# Side-chain requirements of an antibody Fv directed at a DUF4259 protein

The starting design was an antibody Fv modelled against a DUF4259 domain-containing protein from Streptomycetaceae. Structures were predicted and every binding outcome was inferred from them, with nothing measured.

Target: MGTWGTGPFDSDLAADFVDGLEGLTHQQVIDVLGRAFQRVTDSGEGVDGGDGAEAIAAGALVASTLPDSPIVIDPDDGPRKPLPTLPASLRASARLALHRVLQGGSEMATGWVDSADADQWRQEVRQILQPLETPTDH

Starting design: VH: QVQLVQSGAELKKPGASVKLSCKASGYTFTSYYISWVKQATGQGLEWIGEIAIYDGQPYYNEKFKGRATLTADKSTSTAYMELRSLRSEDSAVYFCAREAGGDALAIWGTGTTVTVSS VL: DIQMTQSPSSLSASVGDRVTITCKASDHIYNVLAWYQQKPGQAPRLLISGASTLATGVPSRFSGSGTGKDYTLTISSLQPEDFATYYCQQMLSVPLTFGGGTKVEIK

Computed backbone of the complex, before any changes:
Amino acid sequence: MGTWGTGPFDSDLAADFVDGLEGLTHQQVIDVLGRAFQRVTDSGEGVDGGDGAEAIAAGALVASTLPDSPIVIDPDDGPRKPLPTLPASLRASARLALHRVLQGGSEMATGWVDSADADQWRQEVRQILQPLETPTDH
Amino acid sequence: QVQLVQSGAELKKPGASVKLSCKASGYTFTSYYISWVKQATGQGLEWIGEIAIYDGQPYYNEKFKGRATLTADKSTSTAYMELRSLRSEDSAVYFCAREAGGDALAIWGTGTTVTVSS
Amino acid sequence: DIQMTQSPSSLSASVGDRVTITCKASDHIYNVLAWYQQKPGQAPRLLISGASTLATGVPSRFSGSGTGKDYTLTISSLQPEDFATYYCQQMLSVPLTFGGGTKVEIK
């Protein structure tokens, strides 16, 4: 499966995941995002690289819907229709899944040939995590 | 300081509707969700639903879906809950609360007492 | 829906006692749980978020612990002002369900 960068939408798997949201009802989108997070959280000792890639794409989508989020989805990478604000509980699910993807036993964490790409990938995942962990308070 | 100020007590007959208000101050209203919570006399807390103020998107406990409507007015920093087709079982104190980080209700309003009697 | 079973429903204890209140979730909630205190005629007050994080201004005699489905609120040395009802709430998935509450009476 093709991967062309370290970003949340820089693989065929991530692109296919986003394409799969087309035509879904709002509740179906919530369910798909939630299941992507649960596959990672429930994986036990190891996280499949495909499950990891989908969870990171899903996490970026959730983060982008949060008020004042610095996460901006390039229109070419995201769903054709903008997502409305999602239930707050998906923030918690995304946070748990992305922490797990960063941990040992994650194929996405260990699958990079170049250590610079691995470092860049970790930084990008942590950037997605940041708005999921703390609300903006003005 | 950060406050949620709720509207005053309501006395209603069965079959009527009530619309409760929750006015926020001291923070950026659009950056947070507001939850609504019911507490009947001598009873525990029951979550009704939440609203994302940013775009007005509500999420409901299925038990209240179809009778409860959550809305917000950004210009007045006020969240609303309307409850239709009132029954005696709807007699309760209704709280609004601001969600923090998706993992707690950190700021609570003072509550509005609704009494439904024939 | 995730059900929250809280126990005991009530207890009586003396000033200085260690009090333990438990909540059991019907499914894993990954520490996405809050604890609240409510005194008669008042709104609830947040004590603990994330199962173990003490909220600002809450005395250090309160602590939270647990993992998976089983969570505990502990008051290490009960004070007269701790007479209240305590609730847990899971915040992982809609509906954001509360436990049934625990009334703490001080003798």

Binder residues are marked HC (heavy chain) or LC (light chain), and numbering runs sequentially along each chain. HC Tyr33, Glu50, Asp55 and Tyr59 hydrogen-bonded to the target backbone between Thr85 and Ala88, where a loop enters a helix. HC Gly101 reached target Arg95 further along that helix, while LC Tyr30 lay against target Thr41, Asp42 and Leu96. Each mutant was compared with the parent sequence, the best design up to that point.

## The heavy chain at the target's Thr85 loop

HC Y33I sharply reduced predicted binding. The tyrosine had hydrogen-bonded to the backbone of target Leu86 and packed against Pro87 and Ala88. Isoleucine offers neither a hydroxyl nor a flat ring, which may explain why the mutant could not be docked reliably.

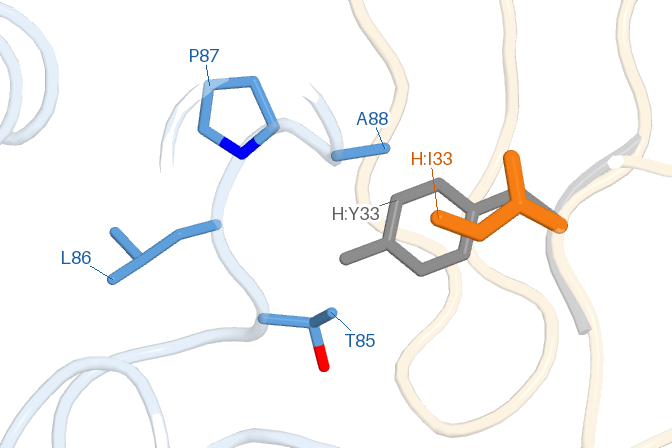
HC Y33I laid onto the parent pose beside target Thr85 to Ala88, with the old side chain gray, the new one orange and target residues blue. These views use one predicted model apiece and draw its polar contacts as dashes; a bond that most other predictions lack is treated as absent in the text.

With HC Y33H and Y59F together, computed binding again went far down, leaving no dependable pose. HC Tyr59 had hydrogen-bonded to target His26 and the Thr85 backbone while packing on His26, Ile30, Leu86 and Pro87. Phenylalanine keeps the ring without the hydroxyl, and histidine has less reach than tyrosine, so either mutation could have been responsible.

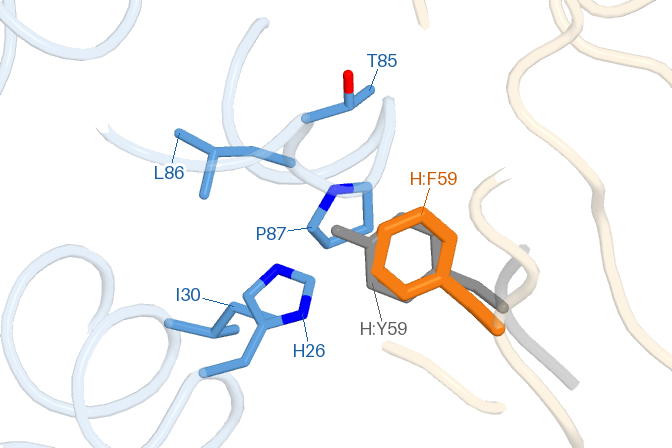
HC Y59F with target His26, Ile30 and Thr85 to Pro87.

HC D55E was predicted to destabilize the complex severely. The aspartate had hydrogen-bonded to both the side chain and backbone of target Thr85. Glutamate preserves the charge, so the loss of a well-defined pose suggested that one extra methylene spoiled this short-range geometry.

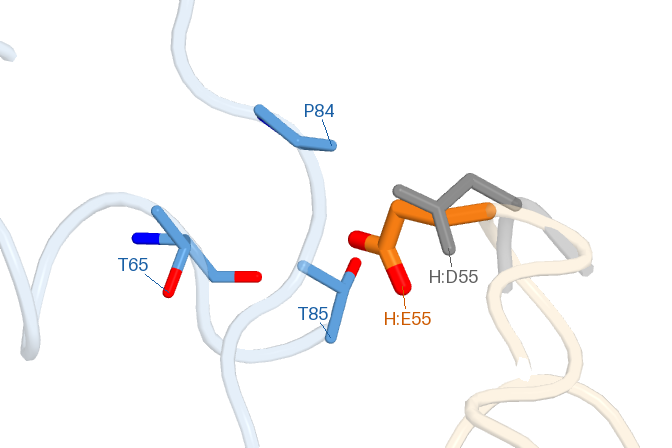
HC D55E placed on the parent pose near target Thr65, Pro84 and Thr85.

## CDR-L3 at the target's Ser89

Pairing HC D55E with LC S93R gave a mutant that was far inferior by the score and had no settled placement. LC Ser93 had only grazed target Ser89. Because D55E alone had already caused a large loss, the arginine's own effect remained unknown.

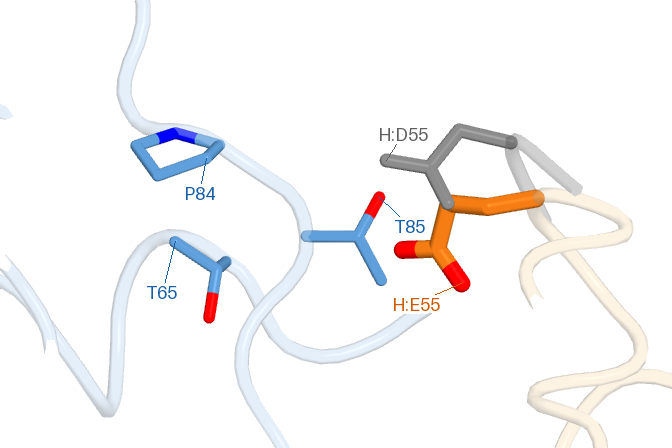
HC D55E in the double mutant, with target Thr65, Pro84 and Thr85.

The modelled interface deteriorated greatly with LC L92Q. The leucine had lightly touched target Ser89, Ser93 and Leu96, whereas the mutant's position was uncertain. A polar amide may suit this partly hydrophobic helix face poorly, although such faint contacts hardly explained so large a loss.

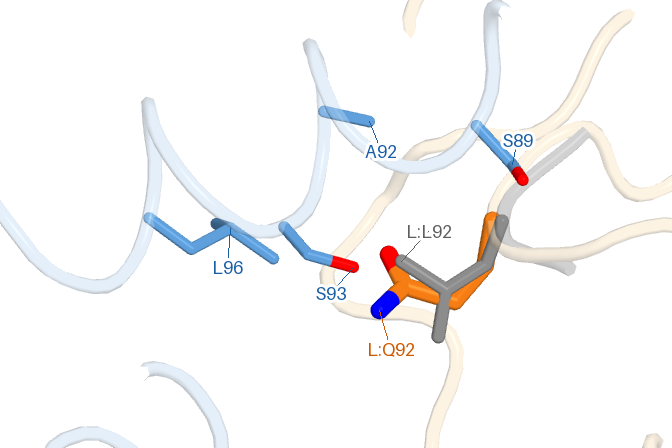
LC L92Q overlaid on the parent pose, with target Ser89, Ala92, Ser93 and Leu96.

LC V94A improved predicted binding and entered the parent sequence. Valine had brushed target Pro87 and Ser89, while alanine brushed only Ser89. No new contact accounted for the gain, but removing a branched side chain may have eased crowding at the start of the helix.

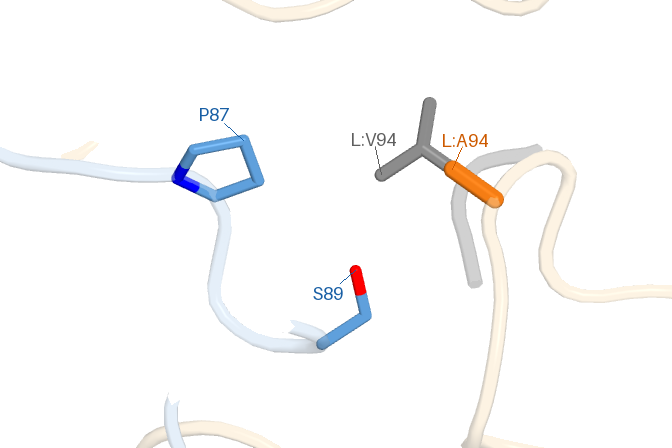
LC V94A beside target Pro87 and Ser89.

## The CDR-H1 edge and CDR-H3

HC T30K left predicted binding essentially unchanged and was not retained at this stage. Both threonine and lysine made only marginal contact with target Pro67, consistent with a peripheral site where a flexible, charged chain could face solvent.

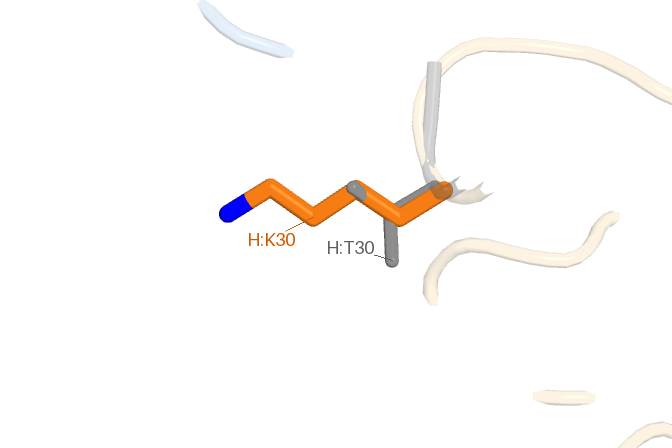
HC T30K, with no target residue close enough to be drawn.

Computed binding fell steeply with HC G101D. The glycine had lain in light contact with target Ala88, Arg91, Ala92 and Arg95. Two nearby arginines might seem to invite an acid, yet no credible pose emerged, suggesting that space or backbone flexibility mattered more than charge.

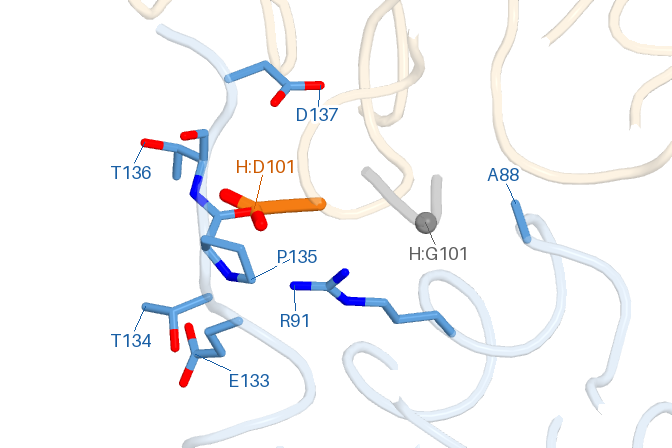
HC G101D set on the parent pose among target Ala88, Arg91 and Glu133 to Asp137.

The adjacent mutation, HC G102N, was likewise predicted to be strongly destabilizing. This glycine had skimmed target Ala88, Ala92 and Arg95, and the mutant could not be placed with confidence. The two glycines probably let CDR-H3 turn tightly against the helix.

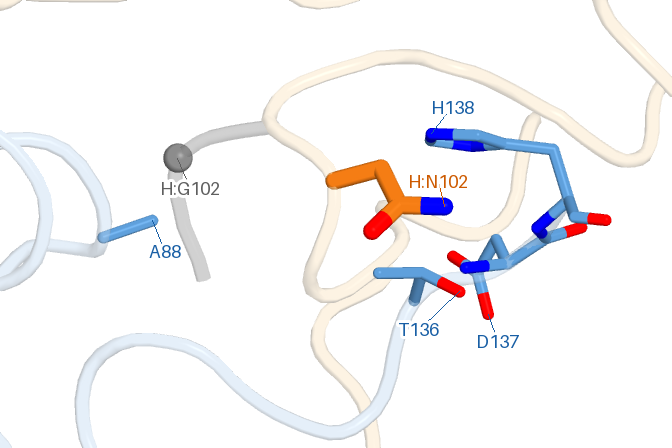
HC G102N superimposed on the parent pose, with target Ala88 and Thr136 to His138.

Combining HC D55Y and D103F greatly reduced predicted binding and left the pose unresolved. The mutations removed the carboxylates that had hydrogen-bonded to target Thr85 and formed a salt bridge with target Arg95, respectively. Bulky rings presumably served these polar partners poorly, but their separate effects could not be distinguished.

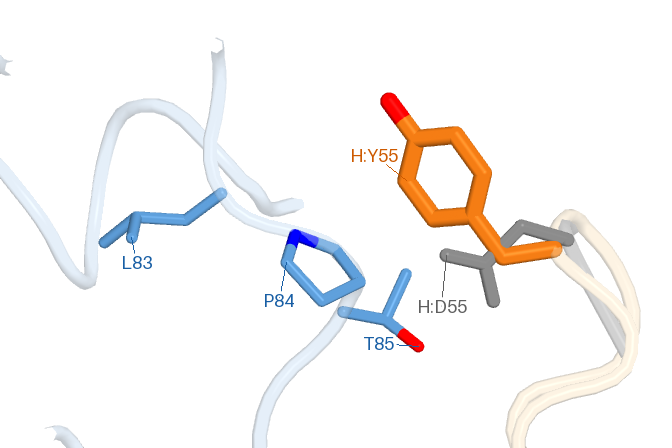
HC D55Y modelled onto the parent pose beside target Leu83, Pro84 and Thr85.

HC T30Y proved far inferior by the score. The threonine's slight contact with target Pro67 did little to explain why the mutant lacked a trustworthy pose. Since lysine had been tolerated, a broad, rigid ring was a likelier difficulty than length alone.

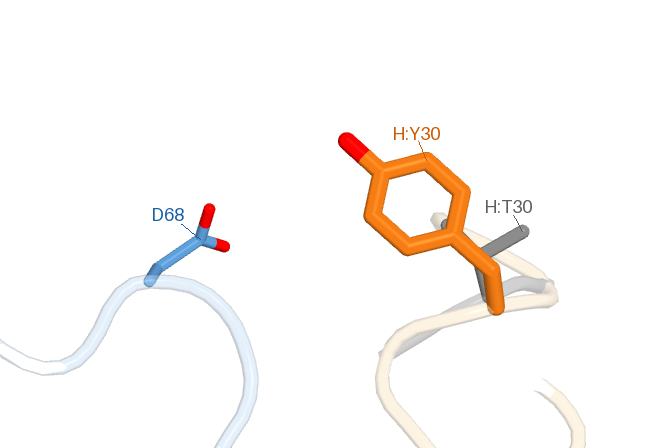
HC T30Y laid onto the parent pose near target Asp68.

When HC T30V accompanied HC R98S, the modelled interface deteriorated markedly. Neither new residue kept a persistent target contact, and the salt bridge from HC Arg98 to target Asp137 disappeared. HC Tyr33 and Gln57 gained packing on target Thr85, while HC Tyr54 lost it. The missing salt bridge was a plausible cause, although neither mutation was tested alone.

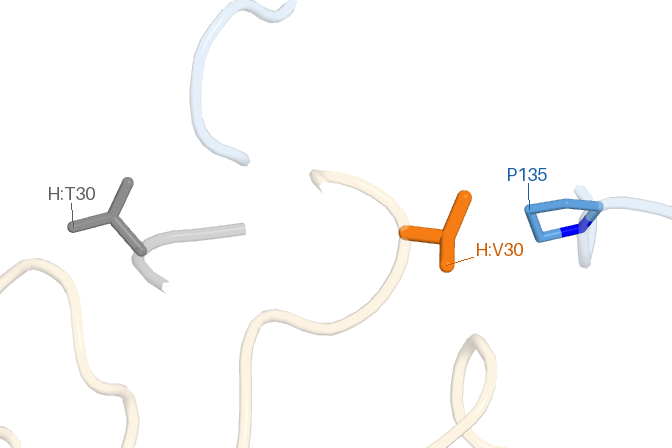
HC T30V near target Pro135, with the parent binder laid onto the mutant's pose.

## CDR-L1 and its heavy-chain counterpart

With HC T30K and LC I29V, computed binding went up, and both mutations joined LC V94A in the parent sequence. HC Lys30 still only grazed target Pro67, and neither residue at LC position 29 held a steady target contact. Elsewhere, HC Asp103 gained packing on target Thr134. Since T30K alone had been neutral, the benefit probably arose indirectly from I29V or from the combination.

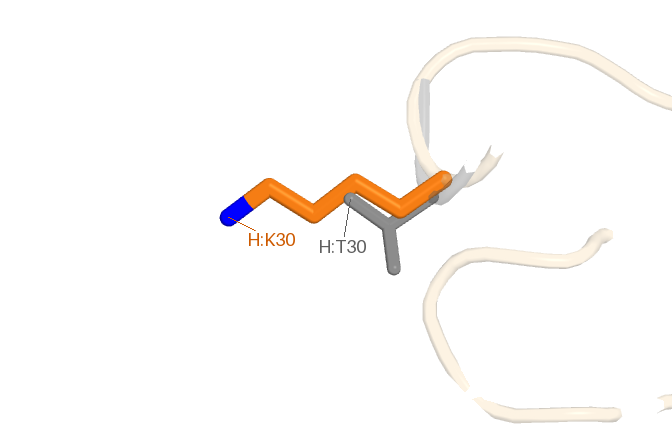
HC T30K in the double mutant, with no target residue near enough to be drawn.

Predicted binding was much reduced by HC Y33L with LC Y30N. The leucine still packed on target Pro87 and Ala88 but lost the hydrogen bond to Leu86. The asparagine hydrogen-bonded to target Thr41, without the tyrosine's bond to Asp42 or its packing on Thr41 and Leu96. HC Asp103 regained its salt bridge to target Arg95, while packing on target Thr85, Thr134 and Asp137 diminished. Each replacement appeared to perform only part of a tyrosine's role, though their costs could not be separated.

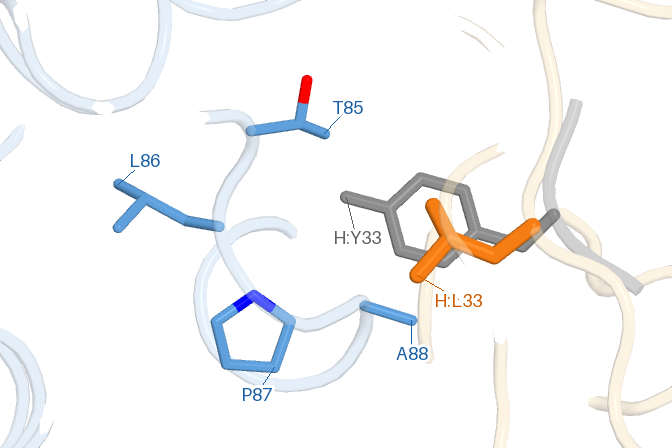
HC Y33L against target Thr85, Leu86, Pro87 and Ala88.

LC Y30S with LC V32W sent computed binding far down, and no reliable pose was found. Serine was probably too small to span target Thr41, Asp42 and Leu96 as tyrosine had. Tryptophan may also have crowded the site where valine had packed on target Leu96.

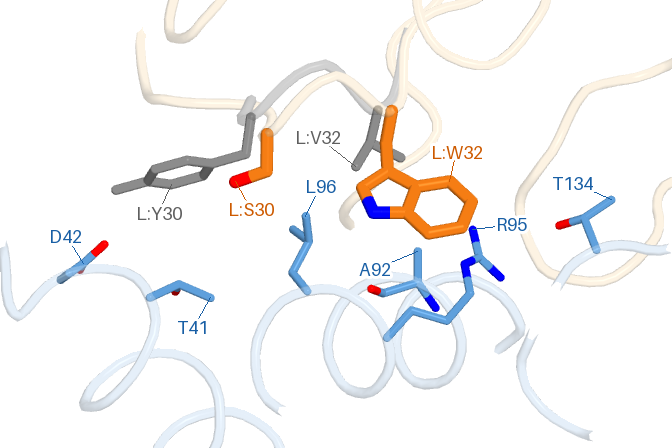
LC V32W and Y30S laid onto the parent pose, with target Thr41, Asp42, Ala92, Arg95, Leu96 and Thr134.

## What the predictions favored

The best design carried HC T30K, LC I29V and LC V94A. It was far superior to the starting design by the score, and its interface was predicted with confidence.

Final design: VH: QVQLVQSGAELKKPGASVKLSCKASGYTFKSYYISWVKQATGQGLEWIGEIAIYDGQPYYNEKFKGRATLTADKSTSTAYMELRSLRSEDSAVYFCAREAGGDALAIWGTGTTVTVSS VL: DIQMTQSPSSLSASVGDRVTITCKASDHVYNVLAWYQQKPGQAPRLLISGASTLATGVPSRFSGSGTGKDYTLTISSLQPEDFATYYCQQMLSAPLTFGGGTKVEIK

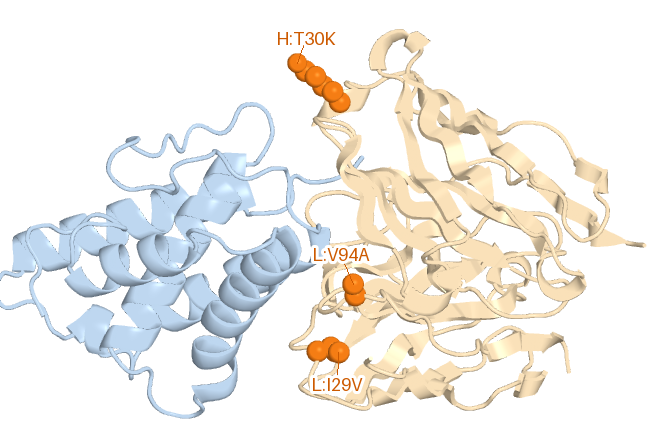
The final complex, with the target pale blue, the binder pale orange and side chains differing from the start as orange spheres.

The predictions favored a binder that hydrogen-bonded to the target backbone from Thr85 to Ala88. Tyrosines at HC 33 and 59 combined such bonds with ring packing, HC Glu50 reached Ala88, and a short aspartate at HC 55 fitted Thr85. Along the target helix, glycines were preferred at HC 101 and 102, leucine at LC 92 and the smaller alanine at LC 94. On the flanks, the best model retained HC Arg98 opposite target Asp137, LC Tyr30 across target Thr41, Asp42 and Leu96, and a compact LC Val32, although these were tested only in double mutants.

The changes to avoid were longer side chains at HC 55, side chains on the CDR-H3 glycines, glutamine at LC 92, tyrosine at HC 30 and, probably, replacements that supplied only part of an interface tyrosine's chemistry. Predicted gains came from modest changes at positions with little or no target contact, with the central hydrogen bonds left intact.